Client: How does a binder cover a patch of methionines and aromatic rings while satisfying the polar and charged groups around it? My target is a DUF4252 domain-containing protein from Bacteroidota.

Target sequence: MKPIILSIYFLLATTAFTFGQGKTASQTKTMIDLYFSRYSDEPKYEVNTMGEAMVKRTNEMGMWAHPSIARIMKQVKVYKYLNFNSSAQHSEEIVSQIDKAVNKGNLYKEYFRWELNDRTSSVVYTRGKENIVTEVVYFTISAKKIHVSCYVGDNIDLESIRSLVSNK

Starting minibinder, 78 residues: MARSPEDMTYAEFKAEFDERQRALDEAHQRYREAGEEGLPPDLTLEDVDEMFGIARQAHEGLYDDYPLREYPGQEDDE

Predicted starting complex, target first:
Amino acid sequence: MKPIILSIYFLLATTAFTFGQGKTASQTKTMIDLYFSRYSDEPKYEVNTMGEAMVKRTNEMGMWAHPSIARIMKQVKVYKYLNFNSSAQHSEEIVSQIDKAVNKGNLYKEYFRWELNDRTSSVVYTRGKENIVTEVVYFTISAKKIHVSCYVGDNIDLESIRSLVSNK
Amino acid sequence: MARSPEDMTYAEFKAEFDERQRALDEAHQRYREAGEEGLPPDLTLEDVDEMFGIARQAHEGLYDDYPLREYPGQEDDE
Repeated sequence: MKPIILSIYFLLATTAFTFGQGKTASQTKTMIDLYFSRYSDEPKYEVNTMGEAMVKRTNEMGMWAHPSIARIMKQVKVYKYLNFNSSAQHSEEIVSQIDKAVNKGNLYKEYFRWELNDRTSSVVYTRGKENIVTEVVYFTISAKKIHVSCYVGDNIDLESIRSLVSNK
Repeated sequence: MARSPEDMTYAEFKAEFDERQRALDEAHQRYREAGEEGLPPDLTLEDVDEMFGIARQAHEGLYDDYPLREYPGQEDDE
């Protein structure tokens, strides 16, 4: 099988604690799991997950090139991303559907939004309770690509979130 | 959002993005050239390729919207 499958399997040691709690692992859902699975038929649909042991190892080896990513990753247990291709018109429709889903639910709050035009934008959502953030979502669209990064942890501090958006 | 002249900021961030991307690619290549005996015993080259691939995607995702600020027609490069 392909290396992606093997790397998920090697992260099994970091997720071994979830085998005895299979229902708990399936109940830890990111925004990708909750709102983007409906787009699984889109061209170039790609989802990858980096579990807790691999995030820690990646941090130790200094593999995060961007300082804002390196900062937030020190507070992250699971990193998950999604890419897929979409036309500009379809991307606008997807953003509208995600905004509606977020507004209908009460899990995520919009932290930051930047828009150049109907073909390019970035939105950052946070999830958590009170002053504790447990998921940060960086959602970017461009004319032919949608990218979603989910940073999942126990307590992601505000400075890490500010750092991700400081250059927008 | 309140920013200084954003076009100038974009050019500065693009320069940093390119330099960091080069550094990431060079580090990745060094691990591949070193082979598995140069890795921690719990990692394979496939693991390293996956880790760098995911790190690359996280890095690119942070900058996906910046190229279009300078070149509004870039999506037409087909």

Consultant: It has to match both shape and chemistry. Every structure and binding outcome we discuss is computed rather than measured. Each variant is compared with the template, the best design so far. Swaps are always in the binder, and the residues they touch are the target's.

Client: Ala2 has no steady contact, and Tyr66 touches Asn167. Is Ala2→Pro/Tyr66→Trp beneficial, detrimental or neutral?

Consultant: Beneficial, as predicted, so it becomes the template. Pro2 grazes Pro67, while Trp66 meets His66, Ser68, Leu164 and Asn167 and hydrogen-bonds to the Leu164 backbone. The larger ring may help, but neither swap is isolated.

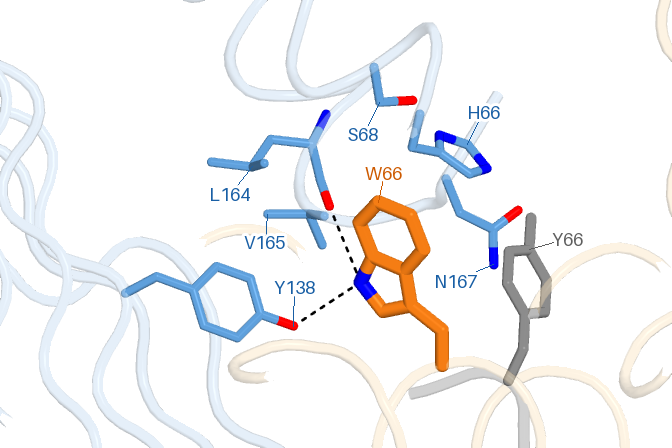
Tyr66→Trp near target His66, Leu164 and Asn167, with the old binder overlaid on the new pose: old side chain gray, new orange, target blue. Here and below, any dashes link polar atoms that lie close in one sampled model; the description keeps to bonds found in a majority of the models.

Client: Leu24 touches Ala65, Ala58 touches Ile69 and Tyr79, and Glu70 grazes Ser166. Is Leu24→Ile/Ala58→Val/Glu70→Lys stronger or weaker?

Consultant: Far weaker, by prediction. Ile24 keeps Ala65, Val58 adds Trp64, and Lys70 has no steady partner. The binder shifts, perhaps because branched side chains suit these helices poorly.

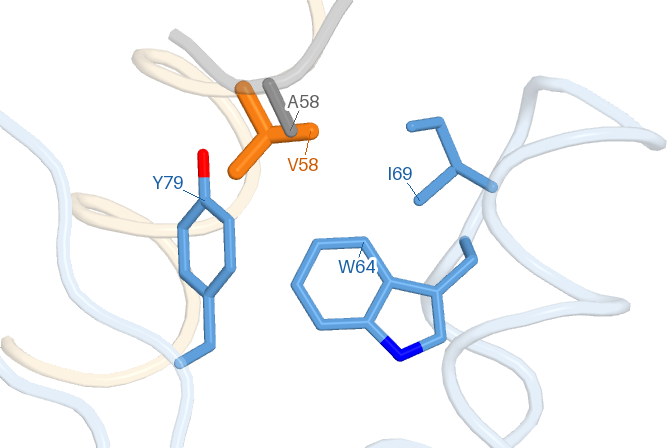
Ala58→Val beside target Trp64, Ile69 and Tyr79.

Client: Gly61, in helix 2, brushes Thr140 and His147. Should Gly61→Phe bind worse?

Consultant: Yes, it is predicted to. The ring reaches Tyr81, Asn83 and His147, but binder Trp66 loses its packing against Leu164. Accommodating the bulk may cost more than it gains.

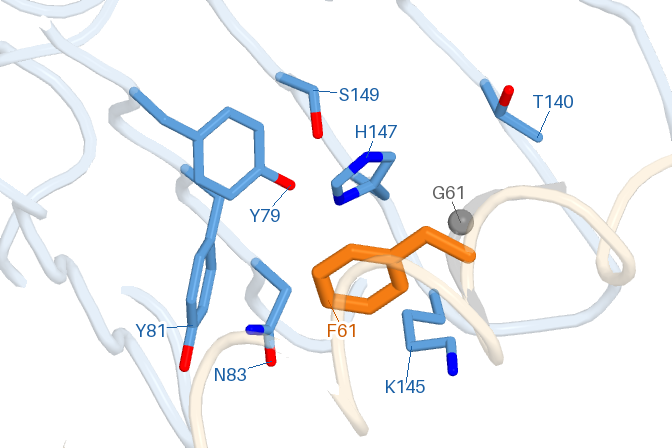
Gly61→Phe among target Tyr81, Asn83 and His147.

Client: Ile54 lies against Asn48, Met50, Tyr79 and Tyr81. Asp65 touches Trp114 and hydrogen-bonds to Ser122 and Tyr138. Does Ile54→Leu/Asp65→Thr preserve, improve or reduce binding?

Consultant: Predicted binding is greatly reduced, with no reliable placement of the binder. Losing the carboxylate's hydrogen bonds is a plausible cause, though leucine may contribute.

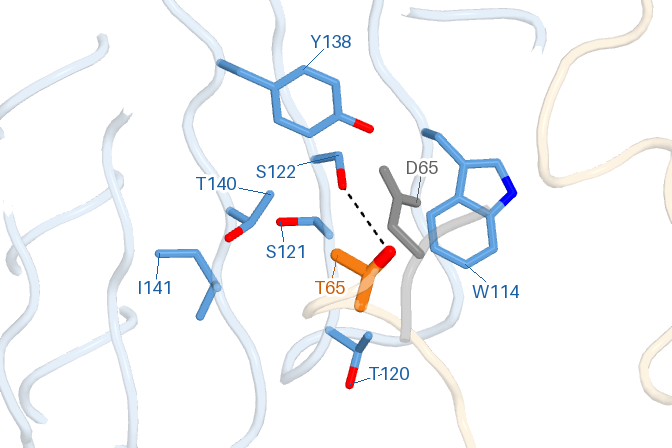
Asp65→Thr near target Trp114, Ser122 and Tyr138.

Client: Arg20, in helix 1, rests on Ala65, His66 and Pro67. What does Arg20→Tyr do to the interaction?

Consultant: Nothing notable in the model, so the template stays. The pose moves, but tyrosine covers the same residues, suggesting that this contact needs no charge.

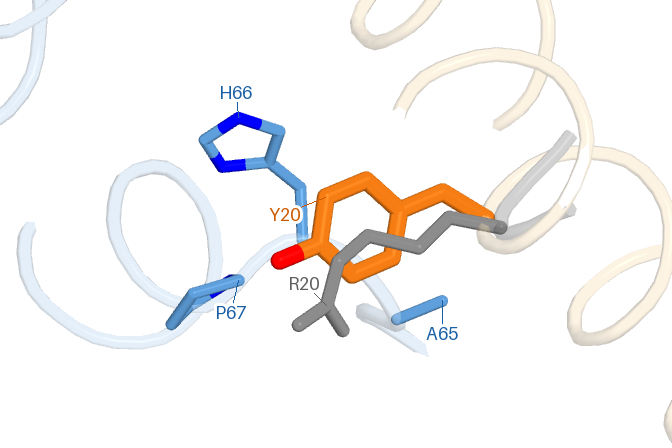
Arg20→Tyr against target Ala65, His66 and Pro67.

Client: Glu50 skims Thr49, and Ala58 meets Ile69 and Tyr79. How would you label Glu50→Val/Ala58→Phe?

Consultant: Strongly detrimental, by prediction. Val50 reaches Met54 and Phe58 adds Trp64, but the binder moves and loses contacts on both helices. Position 58 may have little room, although neither enlargement there comes alone.

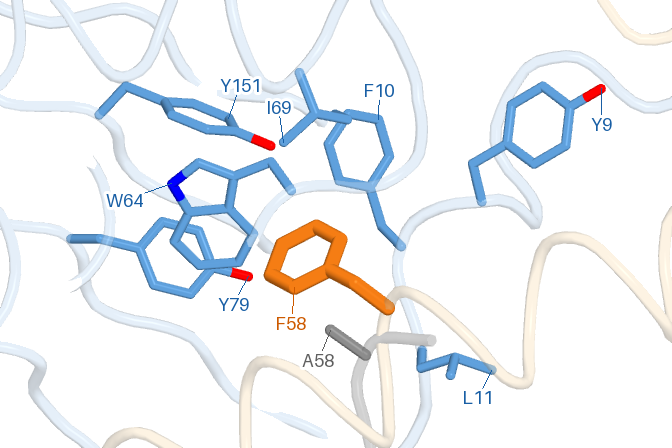
Ala58→Phe near target Trp64, Ile69 and Tyr79, with the old binder overlaid on the new pose.

Client: Back to Ile54, against Asn48, Met50, Tyr79 and Tyr81. Is Ile54→Phe stronger or weaker?

Consultant: Stronger in the prediction, and it is carried forward. Phe54 keeps those partners and adds Thr49 and Met54 as the pose shifts. A broad ring probably suits this bed of methionines and tyrosines.

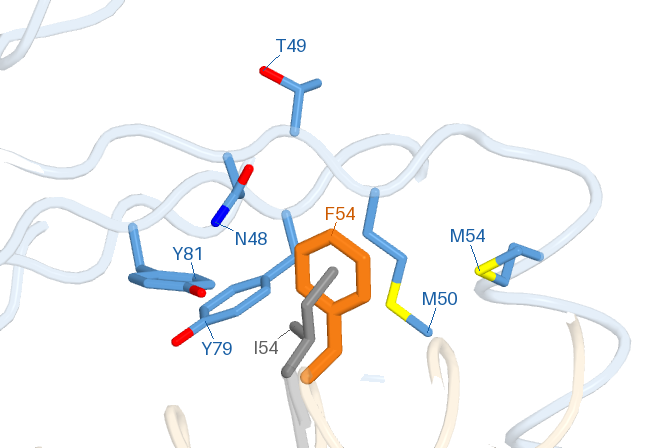
Ile54→Phe among target Met50, Met54, Tyr79 and Tyr81.

Client: Ala55 touches Trp64, and Glu70 has no steady partner. Trp66 now meets Ala88, Arg119, Ser121 and Ile141 through Ala143, and hydrogen-bonds to the Thr120 backbone. Should Ala55→Val/Trp66→Tyr/Glu70→Phe bind worse?

Consultant: No, it is expected to bind better and becomes the template. The pose shifts again: Val55 adds Met63, the restored Tyr66 touches Asn167 and bonds to the Leu164 backbone, and Phe70 covers Ser166 and Asn167. Added nonpolar packing may explain the gain, but the credit belongs to the set.

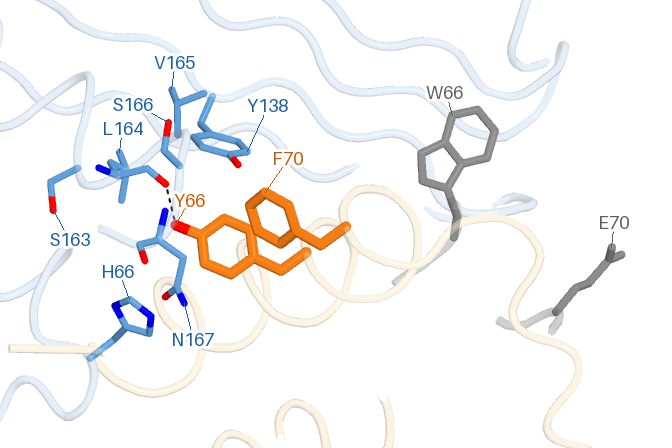
Trp66→Tyr/Glu70→Phe near target Leu164, Ser166 and Asn167, with the old binder overlaid on the new pose.

Client: Ala27 has no steady contact, Glu50 touches Met54, and Gly61 brushes Thr140 and His147. Is binding preserved, improved or reduced by Ala27→Arg/Glu50→Ala/Gly61→Ala?

Consultant: Sharply reduced, as computed. No dependable complex emerges, so contacts cannot tell us which swap is responsible.

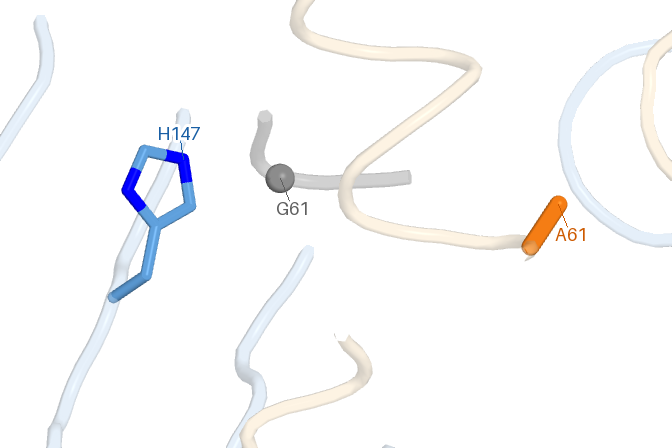
Gly61→Ala beside target His147, with the variant overlaid on the earlier pose.

Client: Glu50 lies on Met54, and Phe70 on Ser166 and Asn167. What does Glu50→Leu/Phe70→Tyr do?

Consultant: It loosens the modelled interaction. Leu50 keeps Met54, but Tyr70 only grazes Ser166. The added hydroxyl may disturb the ring's seating, though leucine could share the blame.

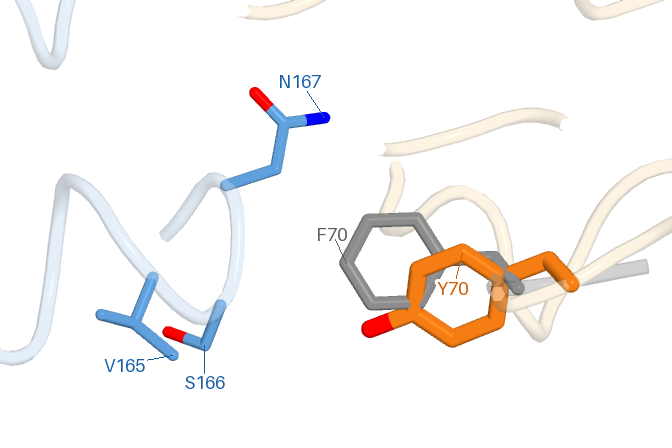
Phe70→Tyr near target Val165, Ser166 and Asn167.

Client: Gly38 sits in a loop without steady target contact. Is Gly38→Ala beneficial, detrimental or neutral?

Consultant: Neutral by prediction, and it is not kept. Alanine finds no partner either, which probably explains the indifference.

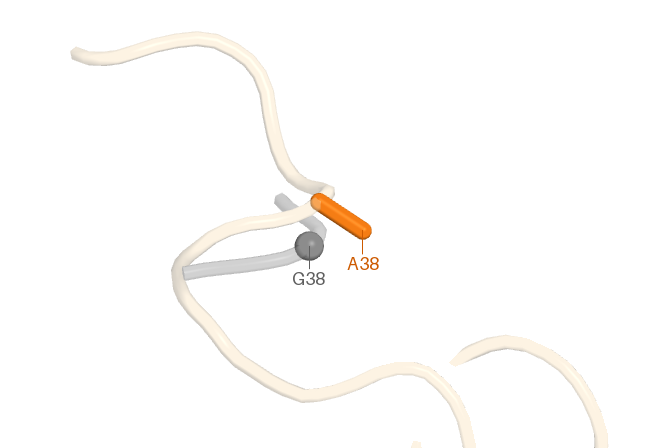
Gly38→Ala, with no target residue close enough to draw.

Client: Ala27, in helix 1, also lacks a steady partner. Is Ala27→Arg alone stronger or weaker?

Consultant: Predicted to be far weaker, with no trustworthy pose. This swap could account for the triple variant's loss. Contacts do not explain it, but a long, charged side chain may fit badly near the target's methionines.

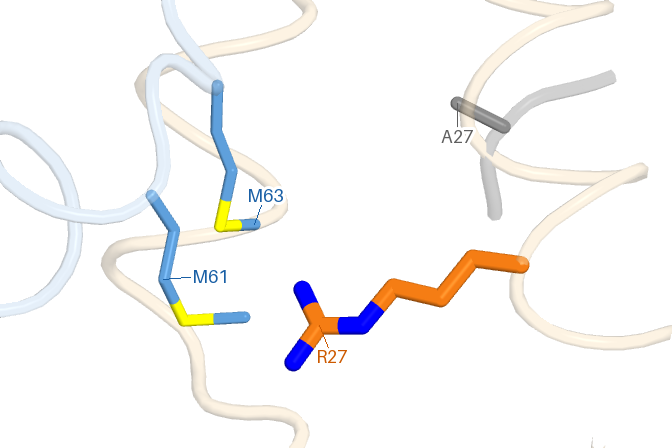
Ala27→Arg near target Met61 and Met63, with the variant overlaid on the earlier pose.

Client: And Gly61→Ala alone, where glycine skims Thr140 and His147? Should it bind worse?

Consultant: No, predicted binding is about the same, and glycine stays. Ala61 touches Tyr138 and His147, while binder Arg69 loses its hydrogen bond to Tyr138. The site seems to tolerate a methyl better than a ring.

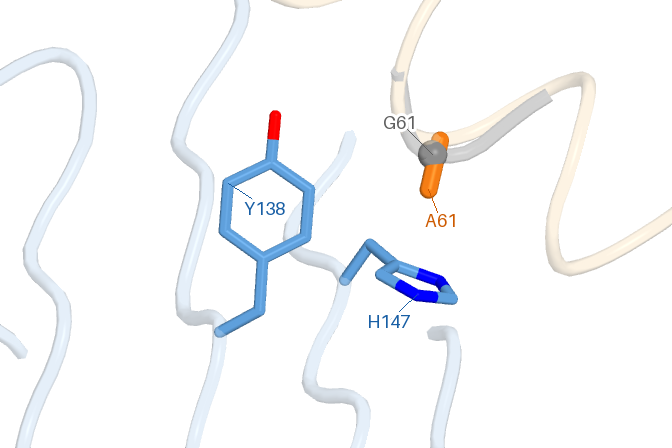
Gly61→Ala beside target Tyr138 and His147.

Client: Take those two positions together, one without a partner and one in light contact. Does Ala27→Arg/Gly61→Ala preserve, improve or reduce binding?

Consultant: It greatly reduces computed binding and leaves the placement uncertain. The single swaps point to arginine as the cause, and alanine offers no rescue.

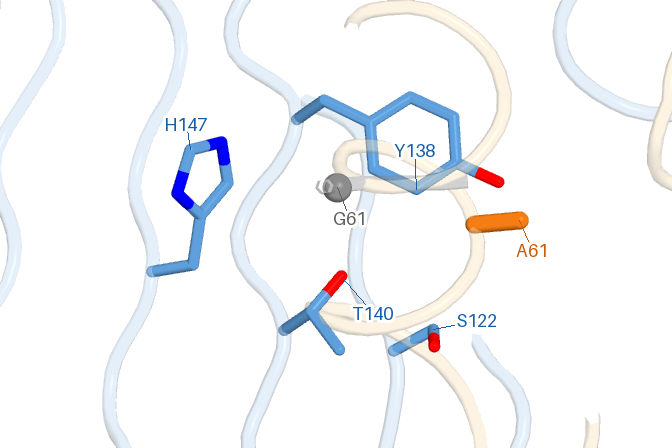
Gly61→Ala near target Tyr138, Thr140 and His147, with the variant overlaid on the earlier pose.

Client: Leu62, in helix 2, nestles among His66, Ile69, Tyr138 and Leu164. What does Leu62→Gln do to the interaction?

Consultant: It is predicted to loosen it severely, and no convincing pose remains. A polar amide probably sheds water here without gaining enough hydrogen bonds in return.

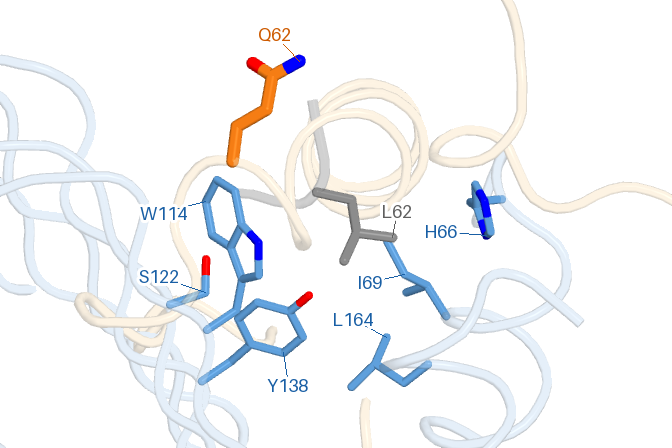
Leu62→Gln among target His66, Ile69, Tyr138 and Leu164, with the variant overlaid on the earlier pose.

Client: Loop residue Leu43 touches Arg57 and Met61, and Glu60 grazes Lys145. Which label fits Leu43→Ile/Glu60→Leu?

Consultant: Strongly detrimental in the model. The pose shifts, Ile43 loses Met61, and Leu60 has no steady contact. Either the altered branching or the lost charge could matter.

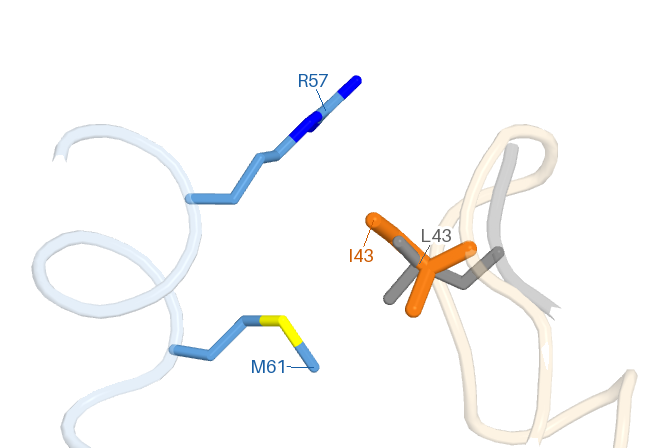
Leu43→Ile beside target Arg57 and Met61.

Client: Arg69 lies against Phe112, Trp114 and Val165, hydrogen-bonding to Tyr138 and the Val165 backbone. Is Arg69→Met stronger or weaker?

Consultant: Weaker, by prediction. The binder shifts, and Met69 merely brushes Arg119. Methionine offers length but cannot donate arginine's hydrogen bonds, which likely hold this segment in place.

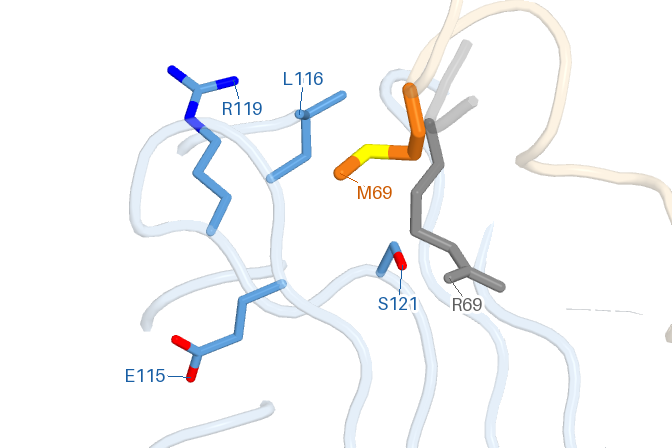
Arg69→Met near target Leu116 and Arg119, with the old binder overlaid on the new pose.

Client: Which design is best overall?

Consultant: The one carrying Ala2→Pro/Ile54→Phe/Ala55→Val/Glu70→Phe, with position 66 back at tyrosine. It has a confidently modelled interface and is predicted to bind far better than the start.

Final sequence: MPRSPEDMTYAEFKAEFDERQRALDEAHQRYREAGEEGLPPDLTLEDVDEMFGFVRQAHEGLYDDYPLRFYPGQEDDE

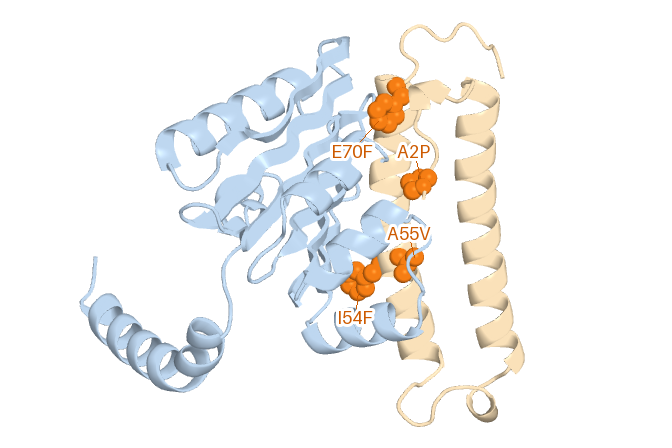
The final complex, with the target pale blue, the binder pale orange and side chains that differ from the start as orange spheres.

Client: What does this target want from a binder?

Consultant: The predictions favor a nonpolar face on binder helix 2. The clearest evidence is for an aromatic ring at 54, against target methionines and tyrosines, and leucine at 62, against target Ile69 and Leu164. Binder Val55, Tyr66 and Phe70 are favored as a group, while Met51 and loop residue Leu43 cover more of the target's methionines.

They also favor polar anchors alongside that face: binder Arg69 and, less certainly, Asp65, both bonding to target Tyr138. Binder Asp42 and Asp64 form salt bridges with target Arg57 and Lys145, though no swap tests them.

In the binder, the predictions argue against arginine at 27, a large ring at 61, a polar amide at 62, methionine at 69 and probably extra bulk at 58. A larger side chain can gain contacts locally and still lower predicted binding overall.